# A nanobody interface with thioredoxin

The target was thioredoxin from the Bacteroidota/Chlorobiota group.

Target sequence: MATSVNETYSEIINGTTPVLVDFSAEWCGPCKMMAPILKELHGMLGSAVRILKIDVDRNPKLAAQYNISGVPTLILFQSGKVLWRQSGVMPANQLVKVIKQHAVLAA

Starting nanobody, numbered sequentially along the chain: DVQLQESGGGLVQAGGSLRLSCAASGSISSITTFGWWRQAPGKEREFVARISIDGTIRLADSVKGRFTISIDSAENTLALQMNRLKPEDTAVYYCFAEFLVNYWGQGTQVTVSS

Backbone model:
């Protein structure tokens, strides 16, 4: 539960709640398809997963840190570890399967 | 659901300073960018400043060197320090937050008299 404006990226990905990060850019046509997908995913999983949409032009330090070479790129974190990574658009029902397969979800 | 509330606006003479604050509440766990826009009478809303989750800051050219955006850790608020204010800075200032959709505050009036 993030109730603070000053919660850092490091604090988020080191938490026990899985975090799905969508690295995106405004110039990226396929990235526009991810927005409704992420909204749908949020509706399906609620607080069991945190979803971050990170613009690579606005967050160049993070983009460099994770070697983002194309967008969209999806990365699943839990407890500071990268559990899964894939470039390209993915439907919400497939993302649910990926999250359940790789991460430990709270009840 | 995210609620944003601005404060700190008011009337100030040219050359003076004001500090705006924005408090965020609700489901803010996925917000990755906070910032400020402004709208002067009869003009389109224009970008002022933003701060991103990796700490990267962008300021509009018109305010660079005069305005500073920051996170106030003690107050847990987004802040905009506005120095050397000009009459052209007169506007309603809006806090914004970005997730899957954009969230906006109600706005706070800043009036700079000559």
């Amino acid at each position: 539960m993030a109730t603070s404006v000053n919660e850092t990226y490091s604090e988020i990905i080191n938490g026990t709640t899985p975090v799905l990060v969508d690295f995106s850019a405004e110039w990226c046509g396929p990235c526009k398809m991810m927005a409704p997908i992420l909204k749908e995913l949020h509706g399906m999983l609620g607080s069991a997963v945190r979803i971050l949409k990170i613009d690579v032009d606005r967050n160049p330090k993070l983009a460099a840190q994770y070697n983002i070479s194309g967008v969209p790129t999806l990365i699943l974190f839990q407890s500071g570890k990268v559990l899964w990574r894939q470039s390209g658009v993915m439907p919400a029902n497939q993302l649910v399967k990926v999250i359940k397969q790789h991460a430990v979800l709270a009840a | 659901d995210v609620q944003l509330q601005e404060s700190g606006g008011g009337l100030v003479q040219a050359g003076g300073s004001l500090r705006l604050s924005c408090a965020a509440s609700g489901s803010i766990s996925s917000i990755t960018t906070f910032g400020w826009w402004r709208q002067a009478p009869g003009k389109e809303r224009e970008f002022v400043a933003r701060i991103s989750i990796d700490g990267t800051i962008r300021l509009a050219d018109s305010v660079k060197g005069r305005f500073t955006i920051s996170i106030d850790s003690a107050e847990n608020t987004l802040a905009l320090q506005m120095n050397r204010l000009k009459p052209e800075d007169t506007a309603v200032y809006y806090c914004f937050a970005e997730f899957l959709v954009n969230y906006w505050g109600q706005g706070t009036q800043v009036t700079v008299s000559s």

Every structure and effect on binding described here came from computation rather than experiment.

## The CDR1 and CDR3 contacts

The first design changed the binder's F34, a CDR1 residue resting against target V5, to tyrosine. Put simply, F34Y made the binder stick more tightly in the prediction, and it was carried forward. Tyrosine kept the V5 contact, while the binder's framework residue N76 lost hydrogen bonds to target S4 and V5. These contacts did not explain the gain.

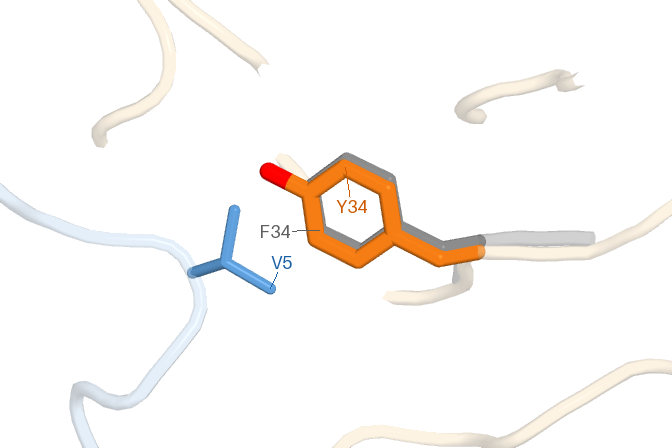
F34Y beside target V5, with the old side chain in gray, the new one in orange and the target's residues in blue. Here and below, any dashes link polar atoms that lie close in one sampled model; the discussion ignores those that don't recur across predictions.

In the binder's CDR3, L100 lay against target A35, L38 and K39. L100G left the predicted hold far looser than that of the best design so far. Glycine made no lasting contact, and binder S29 lost its backbone hydrogen bond to target R50. The leucine had probably supplied valuable nonpolar burial.

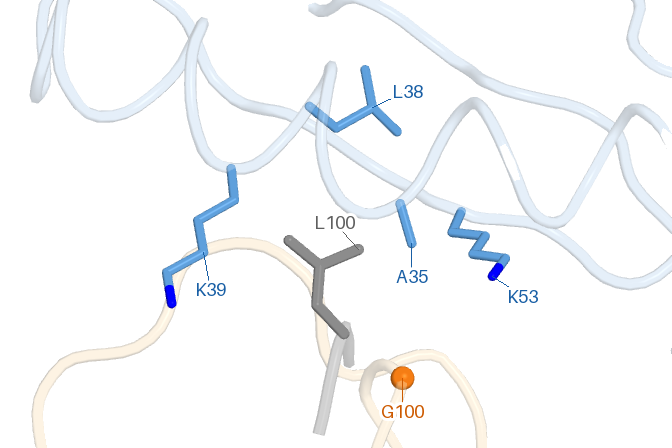
L100G with target A35, L38, K39 and K53.

The next design paired I28Y in CDR1 with T56M in CDR2. The isoleucine had touched target T3 and S4, and the threonine target P60. As a result of the pair, much predicted affinity was lost. Y28 met target H42 and formed a backbone hydrogen bond with target M1, while M56 touched target R58 as well as P60. Hydrogen bonds from binder S30 to target I51 and from binder I53 to target N59 disappeared. The larger side chains may have shifted the binder, but their effects could not be separated.

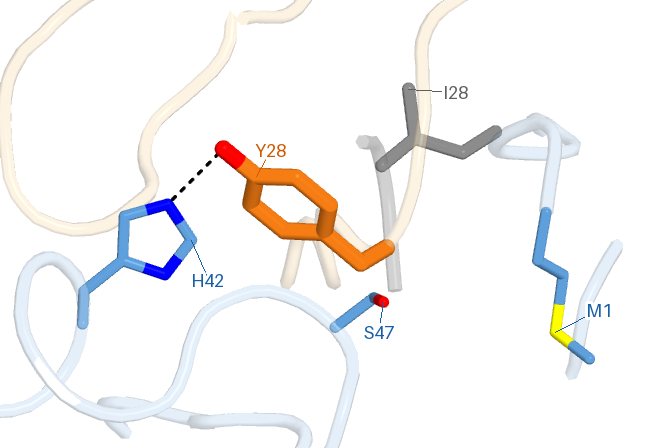
I28Y with target M1, H42 and S47, the old binder laid onto the new pose.

## CDR2 and CDR1 along the target's strand and loop

The binder's S52, in CDR2, hydrogen-bonded to the backbone of target R58. Grafting S52R onto the best design so far greatly loosened its modelled grip. No reliable pose emerged, so the new contacts were unknown. A long, positive side chain was plausibly hard to accommodate beside the target's own arginine.

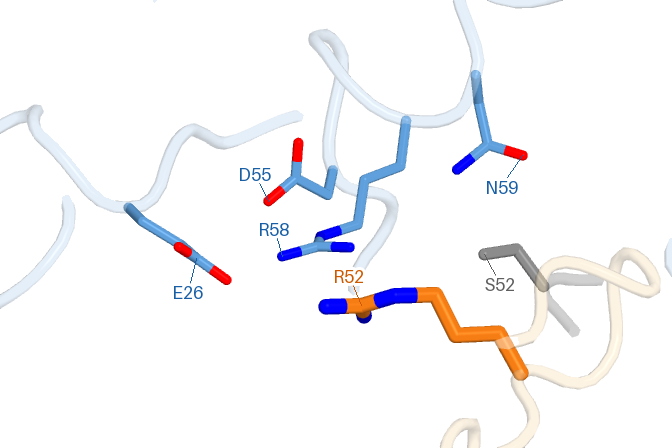
S52R with target E26, D55, R58 and N59.

T56N replaced the binder threonine that sat against target P60, at the start of a helix. This change was expected to lower affinity sharply. Asparagine touched both R58 and P60 of the target, and binder S52 gained a hydrogen bond to target N59. The added contacts did not account for the loss, though threonine's compact shape may have suited the proline ring better.

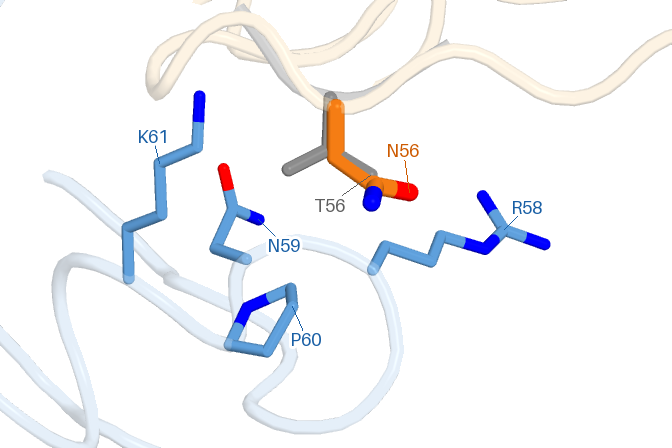
T56N with target R58, N59, P60 and K61.

In CDR1, the binder's S30 hydrogen-bonded to the backbone of I51, in a target strand. S30I weakened predicted binding. Isoleucine reached target I12, R50 and L52, but the serine's bond was gone, as were the bond from binder S29 to target R50 and the contact of binder I28 with target T3. The extra bulk seemed to unseat its neighbours.

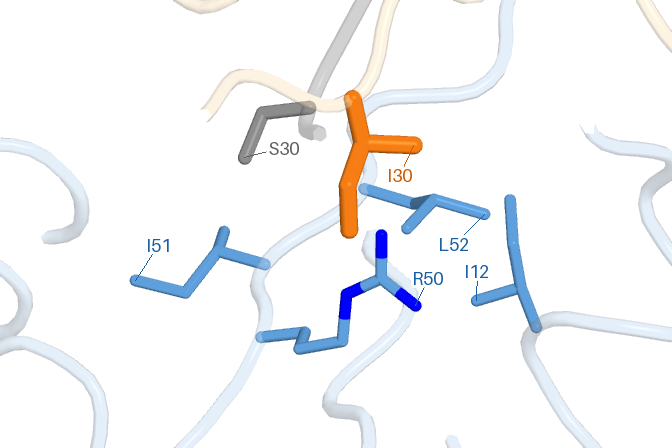
S30I with target I12, R50, I51 and L52.

Another design combined S52T and G55Y in CDR2, where the serine bonded to the backbone of target R58 and the glycine only grazed target K61. Together they made the modelled binder stick far less tightly. T52 kept the bond and added one to target N59, and Y55 merely brushed target N6, T8 and K61. Binder I53 lost its backbone bond to N59. Either change could have distorted the CDR2 turn.

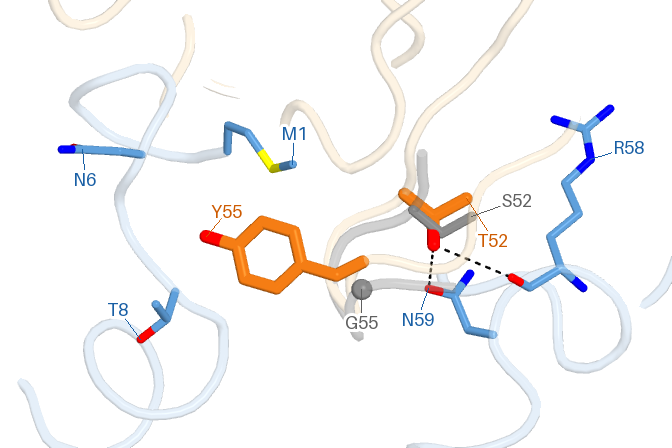
S52T and G55Y with target M1, N6, T8, R58 and N59.

S30F put an aromatic ring in place of the binder serine bonded to target I51. It left the computed hold looser than in the best design so far. Phenylalanine lay against target H42 and I51, while binder L100 lost touch with target L38 and K39. As with isoleucine, a large residue here apparently made contacts at the expense of others.

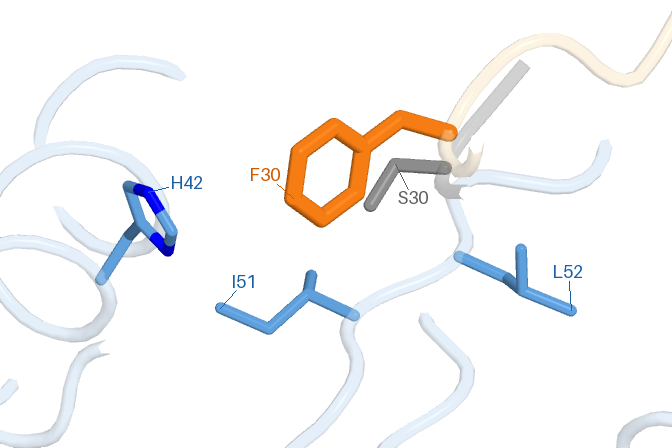
S30F with target H42, I51 and L52.

The binder's T32, also in CDR1, leaned on target L52 and hydrogen-bonded to the backbone of target K53. With T32D, a great deal of predicted affinity was lost. Aspartate touched K53 and bonded to target N59, but gave up both original interactions, and binder S30 lost its bond to target I51. Threonine's methyl and hydroxyl groups probably matched a leucine beside exposed backbone better than a carboxylate, which is costly to bury.

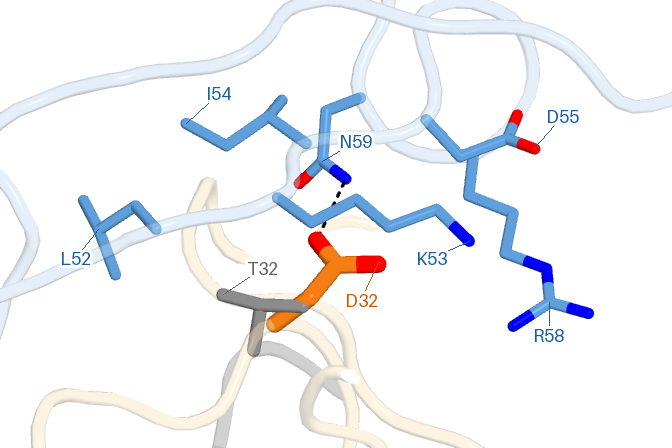
T32D with target L52, K53, I54, D55, R58 and N59.

S30G removed the binder side chain that bonded to the backbone of target I51. Introducing it into the best design so far improved the predicted grip, and the change was kept. Glycine made only glancing contact with target I51 and L52. Taken with the isoleucine and phenylalanine results, this suggested that room or backbone flexibility mattered more here than the hydrogen bond.

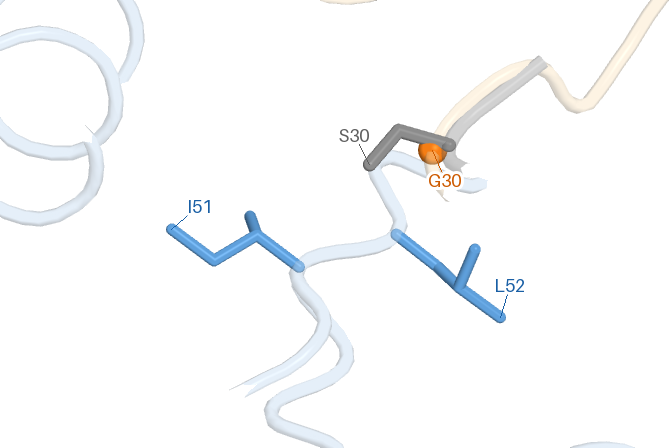
S30G with target I51 and L52.

T56I exchanged the hydroxyl of the binder threonine at target P60 for a larger, nonpolar group. It was expected to reduce affinity greatly. Isoleucine only skimmed target R58 and P60, and backbone hydrogen bonds from binder I53 to target N59 and from binder S73 to target N6 were lost. Since asparagine had also fared badly, neither branching nor polarity alone seemed able to stand in for threonine.

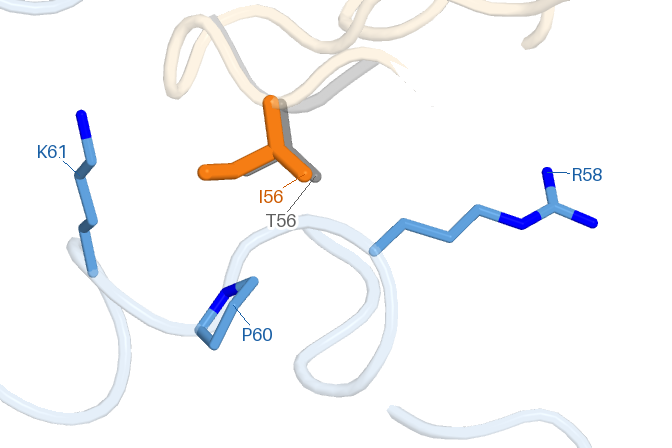
T56I with target R58, P60 and K61.

## The margins and centre of the interface

One design joined R58K in CDR2 with F99G in CDR3. The binder's R58 had no persistent contact with the target, and its F99 only brushed target I51. The pair improved predicted binding, and both changes were carried forward. K58 stayed clear of the target, G99 grazed target K53, and binder L100 lost contact with target K39. The contacts offered no clear reason, and neither change could be credited alone.

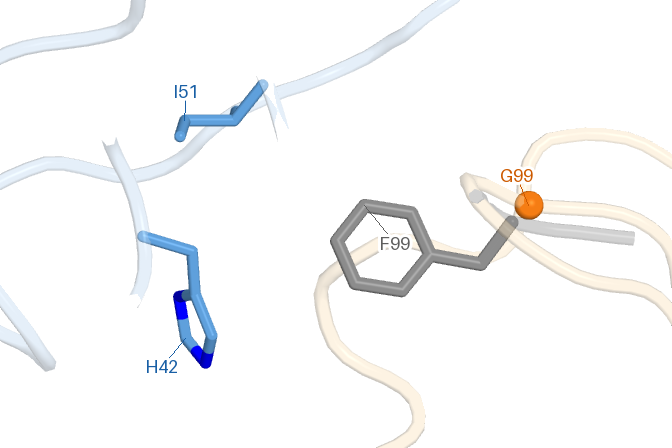
F99G with target H42 and I51.

The binder's I53, in CDR2, rested on target Y9 and hydrogen-bonded through its backbone to target N59. Put simply, I53H made the binder stick much less tightly in the model. The complex could not be placed with confidence. A flat, polar imidazole was probably a poor substitute for a branched hydrocarbon against the tyrosine.

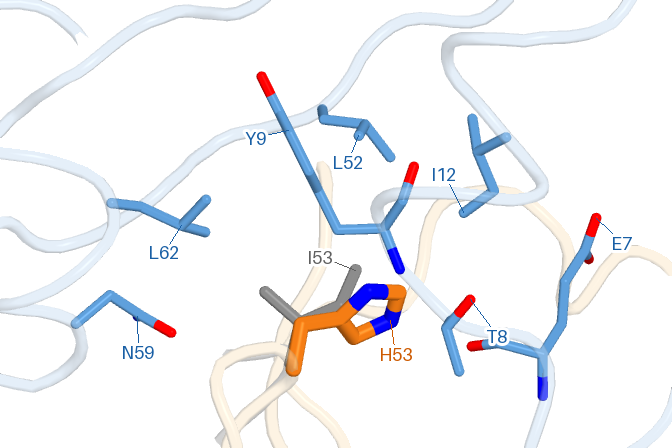
I53H with target E7, T8, Y9, I12, L52, N59 and L62.

S29T and Y34L were then made together in CDR1. The serine touched target R50 and bonded to it through its own backbone, and the tyrosine touched target V5. The pair left the predicted hold looser than that of the best design so far. L34 still met V5, but T29 had no stable contact. The loss of the R50 bond, of the aromatic ring, or of both may have been responsible.

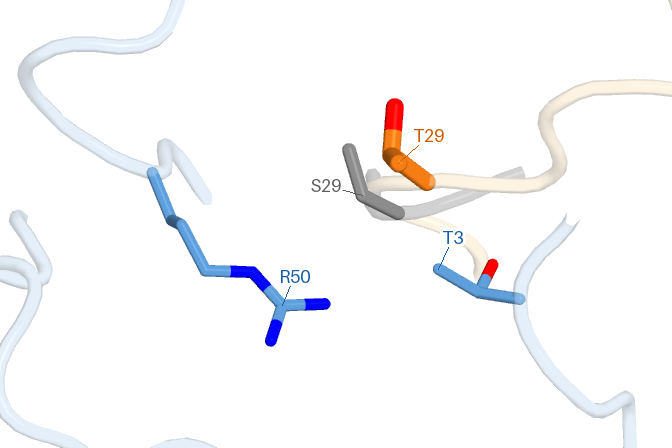
S29T with target T3 and R50.

S29G removed the side chain of that same binder serine beside target R50. As a result, predicted affinity was neither appreciably gained nor lost, and the change was not retained. Glycine lay less closely against R50 but preserved the backbone hydrogen bond, which suggested that the serine side chain contributed little.

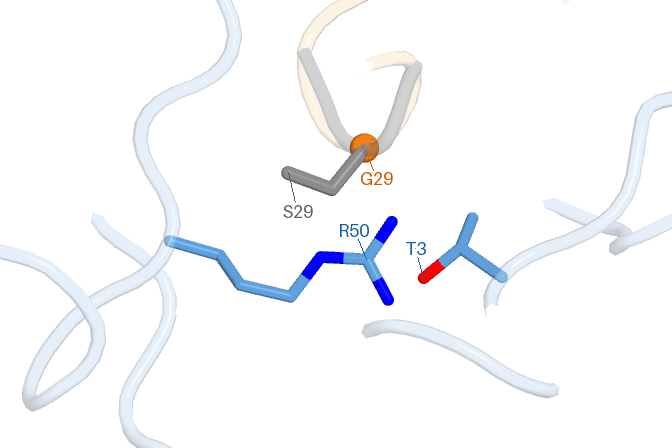
S29G with target T3 and R50.

T56F set a phenyl ring where the binder's threonine met target P60. Grafting it onto the best design so far loosened the computed grip. Phenylalanine contacted both R58 and P60 of the target. It cost less than asparagine or isoleucine had, perhaps because aromatic rings stack well on proline, so size alone did not explain the preference for threonine.

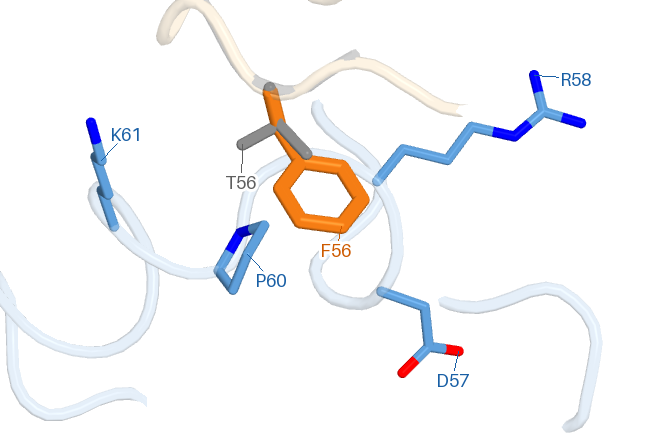
T56F with target D57, R58, P60 and K61.

## The interface as a whole

The best design overall carried S30G, F34Y, R58K and F99G. It had a confidently modelled interface and was predicted to bind far better than the starting nanobody.

Final sequence: DVQLQESGGGLVQAGGSLRLSCAASGSISGITTYGWWRQAPGKEREFVARISIDGTIKLADSVKGRFTISIDSAENTLALQMNRLKPEDTAVYYCFAEGLVNYWGQGTQVTVSS

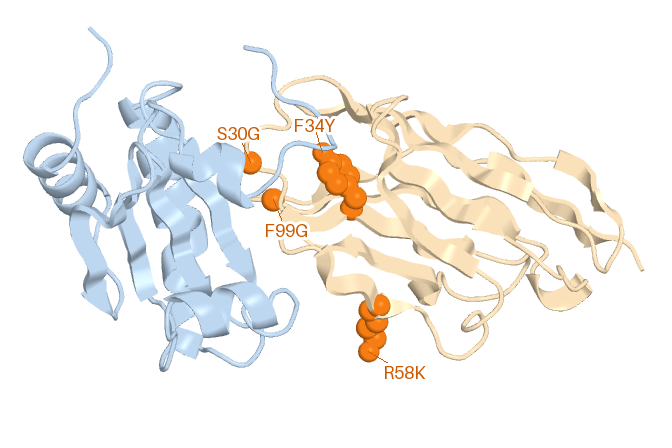
The final complex, with the target in pale blue, the binder in pale orange and the side chains that differ from the start as orange spheres.

The predictions favored a binder whose CDR1 fitted closely along the target's R50–K53 strand. This meant a threonine at binder position 32, a glycine at 30, and a serine or glycine at 29 with its backbone bonded to target R50. Tyrosine at binder position 34 was preferred to phenylalanine beside target V5.

In CDR2, they favored a small serine at 52 against the backbone of target R58, an isoleucine at 53 against target Y9, and a threonine at 56 against target P60. In CDR3, they favored keeping the nonpolar L100 against target L38. Other contacts remained in the final model but were never tested alone: binder I28, I71, S73 and N76 along the target's N-terminal loop, binder D54 at target N59, K61 and L62, and the salt bridge from binder E98 to target R58.

The predictions disfavored bulk at binder position 30, aspartate at 32, arginine at 52, histidine at 53, glycine at 100 and every replacement tried at 56. Larger side chains often found new contacts without any predicted benefit, so preserving the close fit along the target's backbone appeared to matter more than extending the interface.